# A minibinder against a Burkholderiales Cache domain protein

The target, a Cache domain-containing protein from Burkholderiales: MTKEEKMAQLLRYFMLGLCIFLFQSQVCLAAEESTPEQAKAMVKKAIAYYSANGREKTMAMVNDTNGMFNERDLYIVMYDLTGTVIAHGANKKLVGKNIIELRDVNGVLIMQEHLAAAKGKNDGWVNYKWPHPKKNELGNKSMYNEIVDDVMFACGIYR

The starting design, a 91-residue minibinder: DKKDRLINFAIQVFDAIEKKDPKAFGIDASSLKKRLKKFSDSDSSLDDLVKFLEDVLSELKKAEKKAKKPKDKEFVDQFYNLLEALLYQFP

Predicted structure:
């Protein structure tokens, strides 16, 4: 093989490798489902914003469906420690409702498990059945939780 | 289709009622599922289905008031709250 032929073959391998890399990146970007790590990161992002801007600005940003805490299928929910929804990135109709006694179809005390998770149970995660946003079924929802001051921040995925 | 999604969610709620205590509400969950299937096969709208489920909520509230055992009141309340919360997911 001549030097020109060797160079062309190396460029072909480089371009093939780049195409495979770009294809994998595009597949990841086209994924419809968020990961547990992304949900946890969203909670930490909301807490950082809260620390810098305070409760009222954070509640407003969480409630904004076009805001920084609404990305793909991820959104933040804020609760007070009595179990009242104080901000909700997907459904403002829930704001102001106390759901401390709400159970899923399996009898899981959803809010009480959120509070337990925020105190360390199951590494901050709670699992329960909830309407899937796209499927005709109750889905397996997992929510990551952290408490700061008297506010609980939560973000979830469907498994 | 929003109507079909709400039907399927409601059926799963009524399945859970049947599995745990089918007589707890004074309402036959099997009968309610049959009535829900009629909405799937009919010209009924999502609003018609929502009205049907609001009537079920009303019957659950009546059943809660009539329940003699505290655990029966609590069980009826659980499903009232869940069904109401599911309705908030739809217009």
């Amino acid at each position: 093989m001549t030097k020109e032929e060797k160079m062309a073959q190396l460029l072909r391998y480089f371009m093939l490798g780049l195409c495979i890399f770009l294809f994998q990146s595009q597949v990841c970007l086209a994924a419809e489902e968020s990961t547990p790590e992304q949900a946890k990161a969203m909670v930490k992002k909301a807490i950082a914003y809260y620390s810098a801007n305070g409760r009222e600005k954070t509640m407003a940003m969480v409630n904004d469906t076009n805001g920084m805490f609404n990305e793909r299928d991820l959104y933040i929910v804020m609760y007070d420690l009595t179990g009242t929804v104080i901000a909700h990135g997907a459904n403002k109709k829930l704001v102001g409702k106390n759901i401390i006694e709400l159970r899923d179809v399996n009898g899981v005390l959803i809010m009480q498990e959120h509070l337990a998770a925020a105190k360390g149970k199951n590494d901050g995660w709670v699992n329960y059945k909830w309407p899937h946003p796209k499927k005709n079924e109750l889905g397996n929802k997992s929510m990551y939780n952290e408490i700061v001051d008297d506010v609980m921040f939560a973000c979830g995925i469907y498994r | 289709d929003k109507k079909d999604r709400l039907i399927n969610f409601a059926i799963q709620v009524f399945d859970a009622i049947e599995k745990k205590d089918p007589k707890a509400f004074g309402i036959d969950a099997s009968s309610l599922k049959k009535r829900l299937k009629k909405f799937s096969d009919s010209d009924s709208s999502l609003d018609d289905l929502v009205k049907f489920l609001e009537d079920v909520l009303s019957e659950l509230k009546k059943a809660e008031k009539k329940a003699k055992k505290p655990k029966d009141k609590e069980f009826v309340d659980q499903f009232y709250n869940l069904l109401e919360a599911l309705l908030y997911q739809f217009p």

The target site consisted mostly of loops, including Leu102 to Gly107 and the stretch between the strand residues Pro131 and Leu138, with Lys93 and Leu94 in a helix. On the starting binder's helix 1, Arg5 hydrogen-bonded to the target backbone at His132, Pro133 and Lys135, while Asn8, Phe9 and Gln12 lay against Pro131 and Asn136 to Leu138. Helix 4 met the target through Gln78, Leu82, Leu86 and Tyr88. All structures and binding outcomes described here were computed rather than measured.

## Helix 1 at the target's Leu138

The predicted verdict on Q12E was improved binding. The binder's Gln12 had only rested against the target's Leu138; glutamate kept that contact and added a hydrogen bond to the Leu138 backbone. A carboxylate is a good acceptor for a backbone NH, which may explain the gain. The binder's Asn8 also picked up a hydrogen bond to the Asn136 backbone, and Leu82 reached the target's Leu102. This variant became the best design so far.

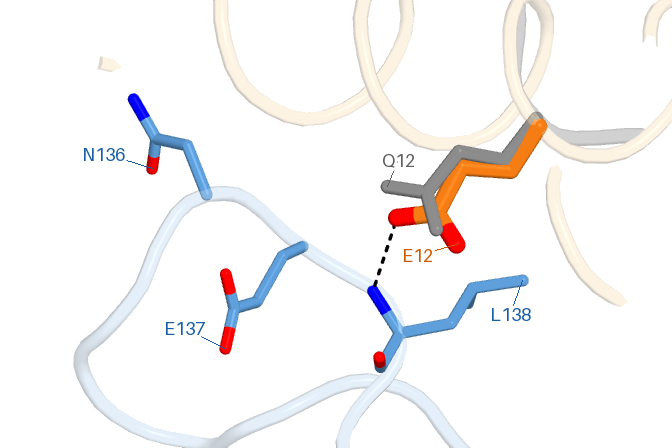
Q12E beside the target's Asn136, Glu137 and Leu138, with the old side chain gray, the new one orange and target residues blue. Dashes in these pictures mark polar contacts in a single prediction; the text follows the consensus of the predictions, so the two can differ.

## Helix 4 along the Leu102 to Val105 loop

The modelled effect of N81Q+L82K+L86Q+P91N on binding was strongly detrimental, and no reliable pose emerged. The binder's Leu82 had nestled against the target's Leu102, Asp104 and Val105, and Leu86 against Pro131, whereas Asn81 and Pro91 only grazed Leu102 and Lys93, respectively. Making both leucines polar probably spoiled a hydrophobic face, though the four mutations could not be judged separately.

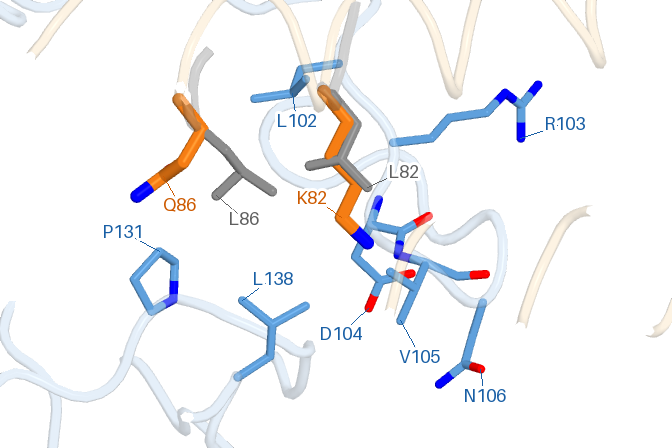
L82K and L86Q overlaid on the earlier design's pose, near the target's Leu102 to Asn106, Pro131 and Leu138.

Assessed alone, L82N was predicted to be highly detrimental, again leaving no credible complex. Asparagine is shorter than leucine and carries an amide that prefers water or a hydrogen-bond partner. The target's Leu102 and Val105 side chains offer neither, so this position appeared to need nonpolar bulk. Leu82 stayed.

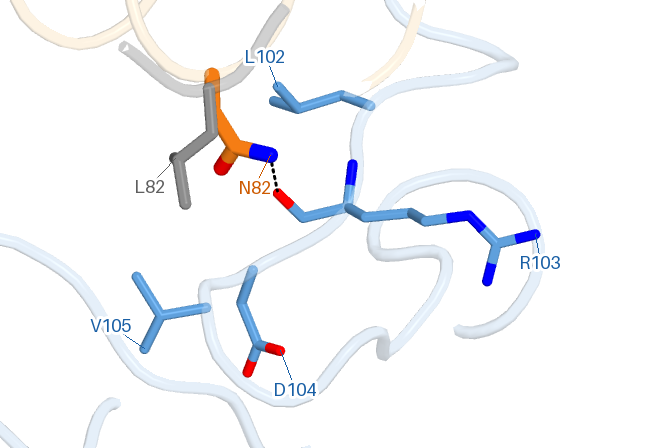
L82N with the target's Leu102, Arg103, Asp104 and Val105.

## Helix 1 along the His132 to Leu138 backbone

For the E12I variant, we'd expect much weaker binding than for the best design so far. Isoleucine still touched the target's Leu138 but could not hydrogen-bond to its backbone. Contacts shifted elsewhere too: the binder's Leu82 and Ala85 met Trp130, while Arg5 lost Asn136, Ala16 lost Val105 and Leu82 lost Leu102. The glutamate may therefore have helped set how both helices sat on the target.

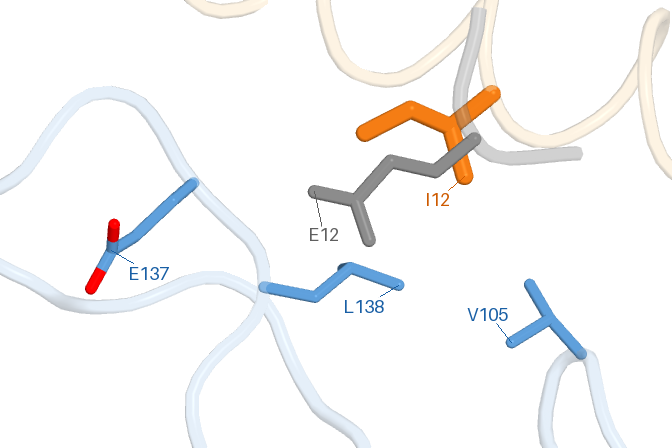
E12I with the target's Val105, Glu137 and Leu138.

With R5Q+N8F+L82K+F90T, the binder's predicted hold on the target loosened drastically, and it could not be placed with confidence. Arg5 had hydrogen-bonded to the target backbone at His132 and Lys135, Asn8 had bonded to Asn136, and Phe90 had covered Trp130 and Pro131. The variant also put a charge in place of Leu82. That was a plausible contributor, given L82N, but too much changed to single it out.

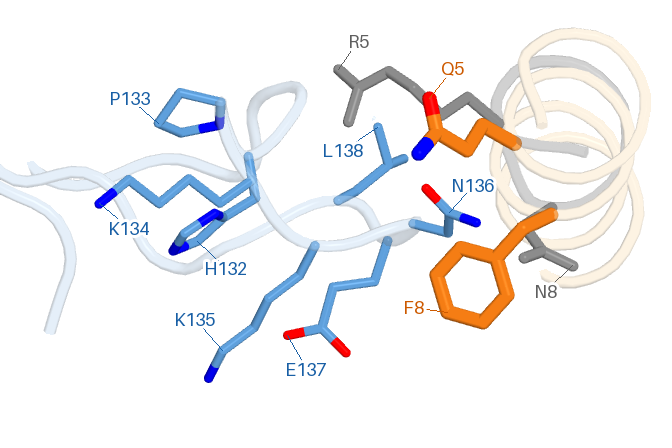
R5Q and N8F superimposed on the earlier design's pose, beside the target's His132 to Leu138.

The computed verdict on R5T was greatly reduced binding, with no dependable pose. Arginine's long side chain ends in a guanidinium group that can donate hydrogen bonds to several backbone carbonyls at once. Threonine was presumably too short to reach the target's His132 and Lys135, or to lie along Asn136 as Arg5 had.

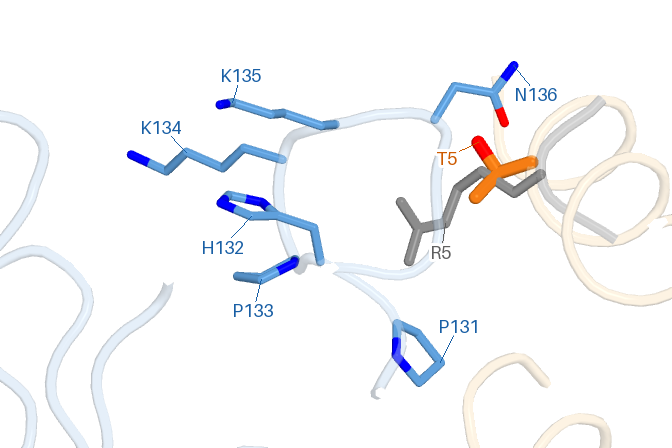
R5T beside the target's Pro131 to Asn136.

The predicted effect of R5Y was also severely detrimental, and the binder again found no settled position. Tyrosine has more reach than threonine, but offers one hydroxyl on a rigid ring and no positive charge. Together, the two substitutions suggested that the target's loop needed arginine's flexible array of donors and that size alone was not enough. Arg5 was retained.

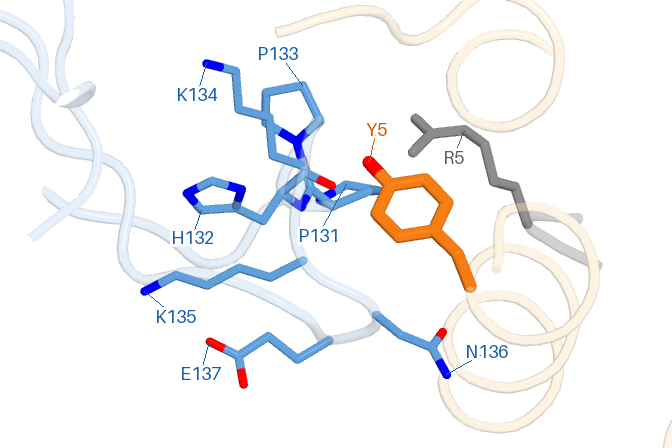
R5Y beside the target's Pro131 to Glu137.

E12L was evaluated next and came out as highly detrimental to modelled binding. Like isoleucine, leucine kept the contact with the target's Leu138 and gave up the backbone hydrogen bond. The binder's Leu82 and Ala85 again met Trp130, Ala16 left Val105, and Arg5 and Asn8 lost interactions with Asn136, although Arg5 gained a bond to Pro133. Both aliphatic shapes fared badly, which pointed to the polar tip of Glu12 as the useful feature.

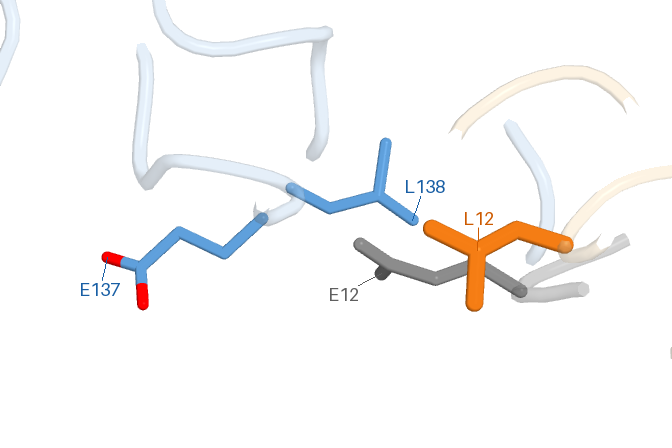
E12L with the target's Glu137 and Leu138.

## The interface edges near Val105 and Asn136

We'd expect F79L to bind far more weakly than the best design so far. Phe79, on the binder's helix 4, had only brushed the target's Val105, and leucine made no consistent contact. That small loss did not explain so large a drop. The ring may have supported the binder's own helix packing, since Leu82 also slipped off Leu102 and Asp104, and helix 1 rearranged its contacts around Asn136 and Glu137.

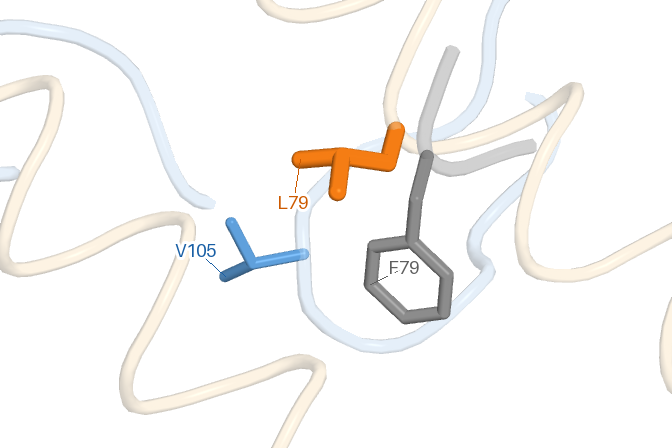
F79L near the target's Val105.

With N8G, the predicted grip on the target tightened. The binder's Asn8 had lain against Asn136 and hydrogen-bonded to its backbone, while glycine scarcely reached it. However, the neighboring Phe9 now contacted Asn136, and Gln89 on helix 4 gained the target's Lys97. Removing the side chain may have let the binder settle more favorably, even though glycine usually costs helix stability. N8G joined Q12E in the best design so far.

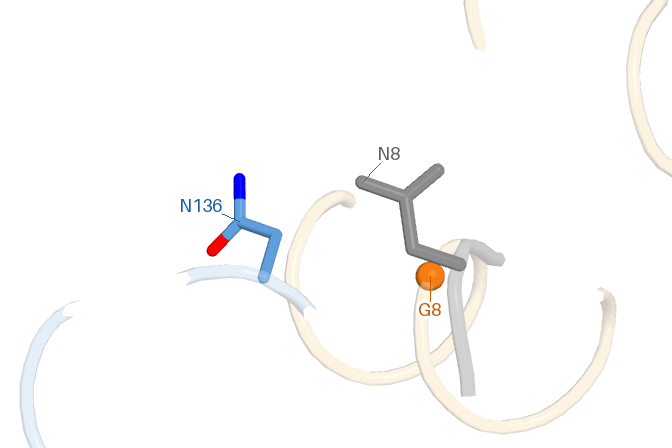
N8G next to the target's Asn136.

The verdict on G8E+F79Y+L82P+L86S was a steep fall in predicted binding, without a trustworthy pose. Proline removed Leu82's cover of the target's Leu102 and Val105 and probably distorted helix 4, and serine withdrew nonpolar surface from Pro131. Positions 8 and 79, which had lightly touched Asn136 and Val105, both grew larger and more polar. Any of these changes could have contributed.

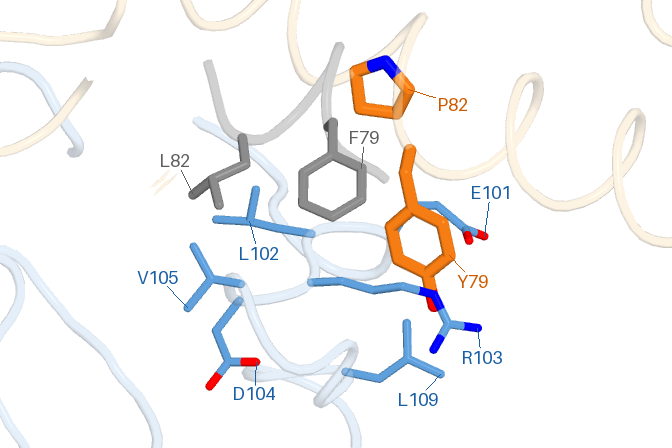
L82P and F79Y placed on the earlier design's pose, with the target's Glu101 to Val105 and Leu109.

## Arg5 and the far end of helix 4

The computed effect of R5F+E74Q+Y88T+P91R on binding was strongly unfavorable, and no convincing complex formed. Phenylalanine could not reproduce Arg5's hydrogen bonds to the target backbone, and glutamine lacked the charge for Glu74's salt bridge with the target's Arg103. The binder's Tyr88 had only skimmed Lys93, and Pro91 had no lasting contact. The earlier single mutations made the loss of Arg5 a likely cause, though it was not isolated here.

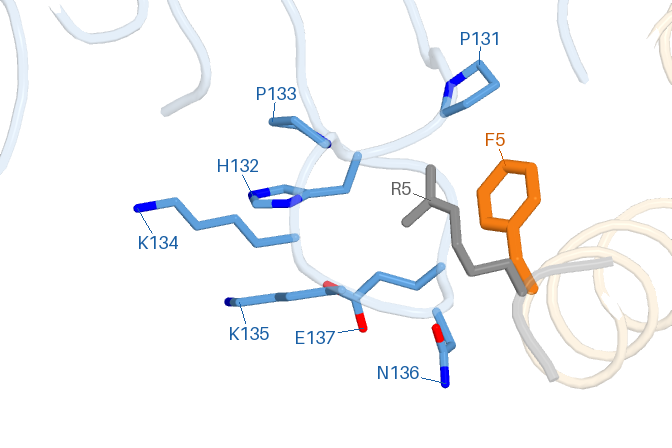
R5F overlaid on the earlier design's pose, beside the target's Pro131 to Glu137.

Assessed together, F25P+A85I+Q89L+P91Q proved beneficial to predicted binding. The binder's Ala85 had hardly reached the target's Leu102, whereas isoleucine fitted against both Leu102 and Leu94. Gln89 had contacted Leu94 and Lys97 and made a backbone hydrogen bond to Asn91; leucine instead lay against Lys93, Leu94 and Trp130. The binder's Tyr88 gained hydrogen bonds and packing with Lys93, while Arg5 lost its bond to Lys135 and Phe90 left Trp130.

Fuller coverage of the target's hydrophobic patch was a reasonable explanation, since loop position 25 stayed clear of the target and Gln91 only grazed Lys93. No single mutation could be credited, and all four were carried forward.

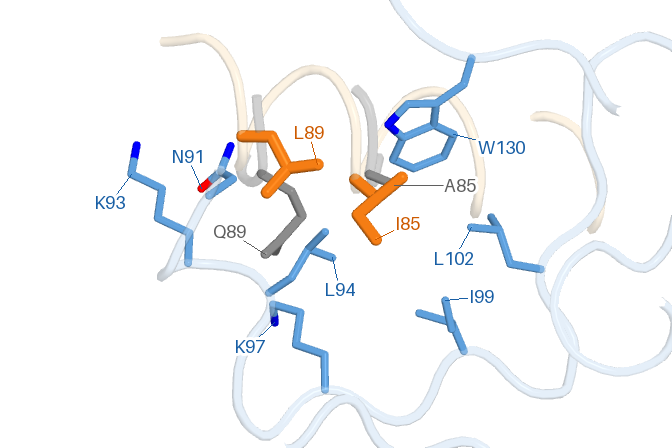
Q89L and A85I among the target's Lys93, Leu94, Lys97, Leu102 and Trp130.

## Nonpolar contacts with Val105, Leu94 and Trp130

For V13I, we'd expect binding on par with the best design so far. Valine and isoleucine at this helix 1 position both made only glancing contact with the target's Val105, so the added carbon apparently found nothing useful to cover. Val13 was kept.

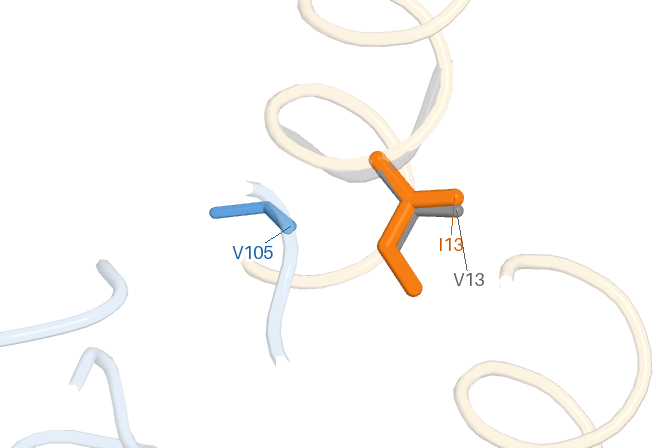
V13I near the target's Val105.

With L89F, the modelled hold on the target loosened. Phenylalanine kept leucine's contacts with Leu94 and Trp130, and its backbone hydrogen-bonded to Asn91, but it lost Lys93. The binder's Tyr88 also lost its hydrogen bonds to Lys93, and Glu74 its salt bridge with Arg103, while Arg5 gained contact with Pro133. The larger ring may have nudged helix 4 out of position. Leu89 remained.

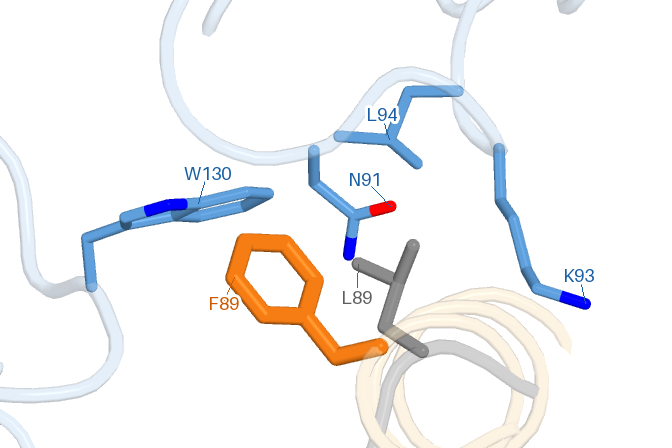
L89F with the target's Asn91, Lys93, Leu94 and Trp130.

## The interface as a whole

The best design overall carried Q12E+N8G+F25P+A85I+Q89L+P91Q. It had a confidently modelled interface and was predicted to bind far better than the starting design.

Its sequence: DKKDRLIGFAIEVFDAIEKKDPKAPGIDASSLKKRLKKFSDSDSSLDDLVKFLEDVLSELKKAEKKAKKPKDKEFVDQFYNLLEILLYLFQ

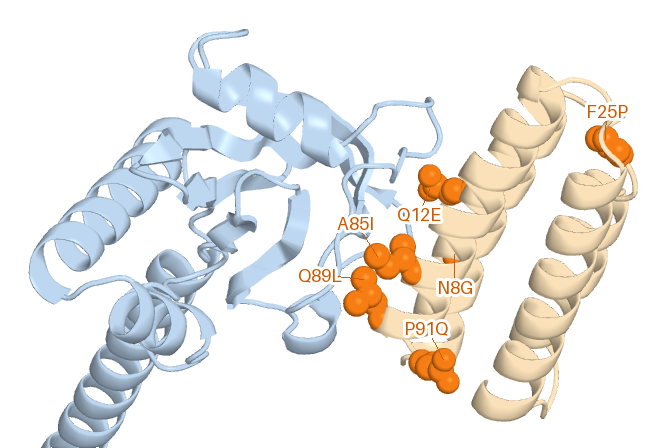
The final complex, with the target pale blue, the binder pale orange and the side chains that differ from the start shown as orange spheres.

On the binder's helix 1, the predictions favored side chains that hydrogen-bond to the target's backbone: Arg5 at His132, and Glu12 at Leu138, despite the like charge of nearby Glu137. Between them, Phe9 covered Pro131 and Asn136 to Leu138, and glycine was preferred to asparagine at position 8. Farther along, Ala16 met Val105 and Lys20 bonded to Asn106, though neither was varied.

On helix 4, the predictions favored a nonpolar face, with Leu82 against Leu102 and Val105, Ile85 and Leu89 over Leu94, Leu102 and Trp130, and Leu86 and Phe90 on Pro131. Glu74, Gln78 and Tyr88 supplied flanking polar contacts with Arg103, Asp104 and Lys93. Of these face and flank positions, only 82 and 89 were tested singly. The changes the predictions argued against were replacing Arg5, making position 12 aliphatic, making position 82 polar, shrinking Phe79 to leucine and enlarging Leu89 to phenylalanine.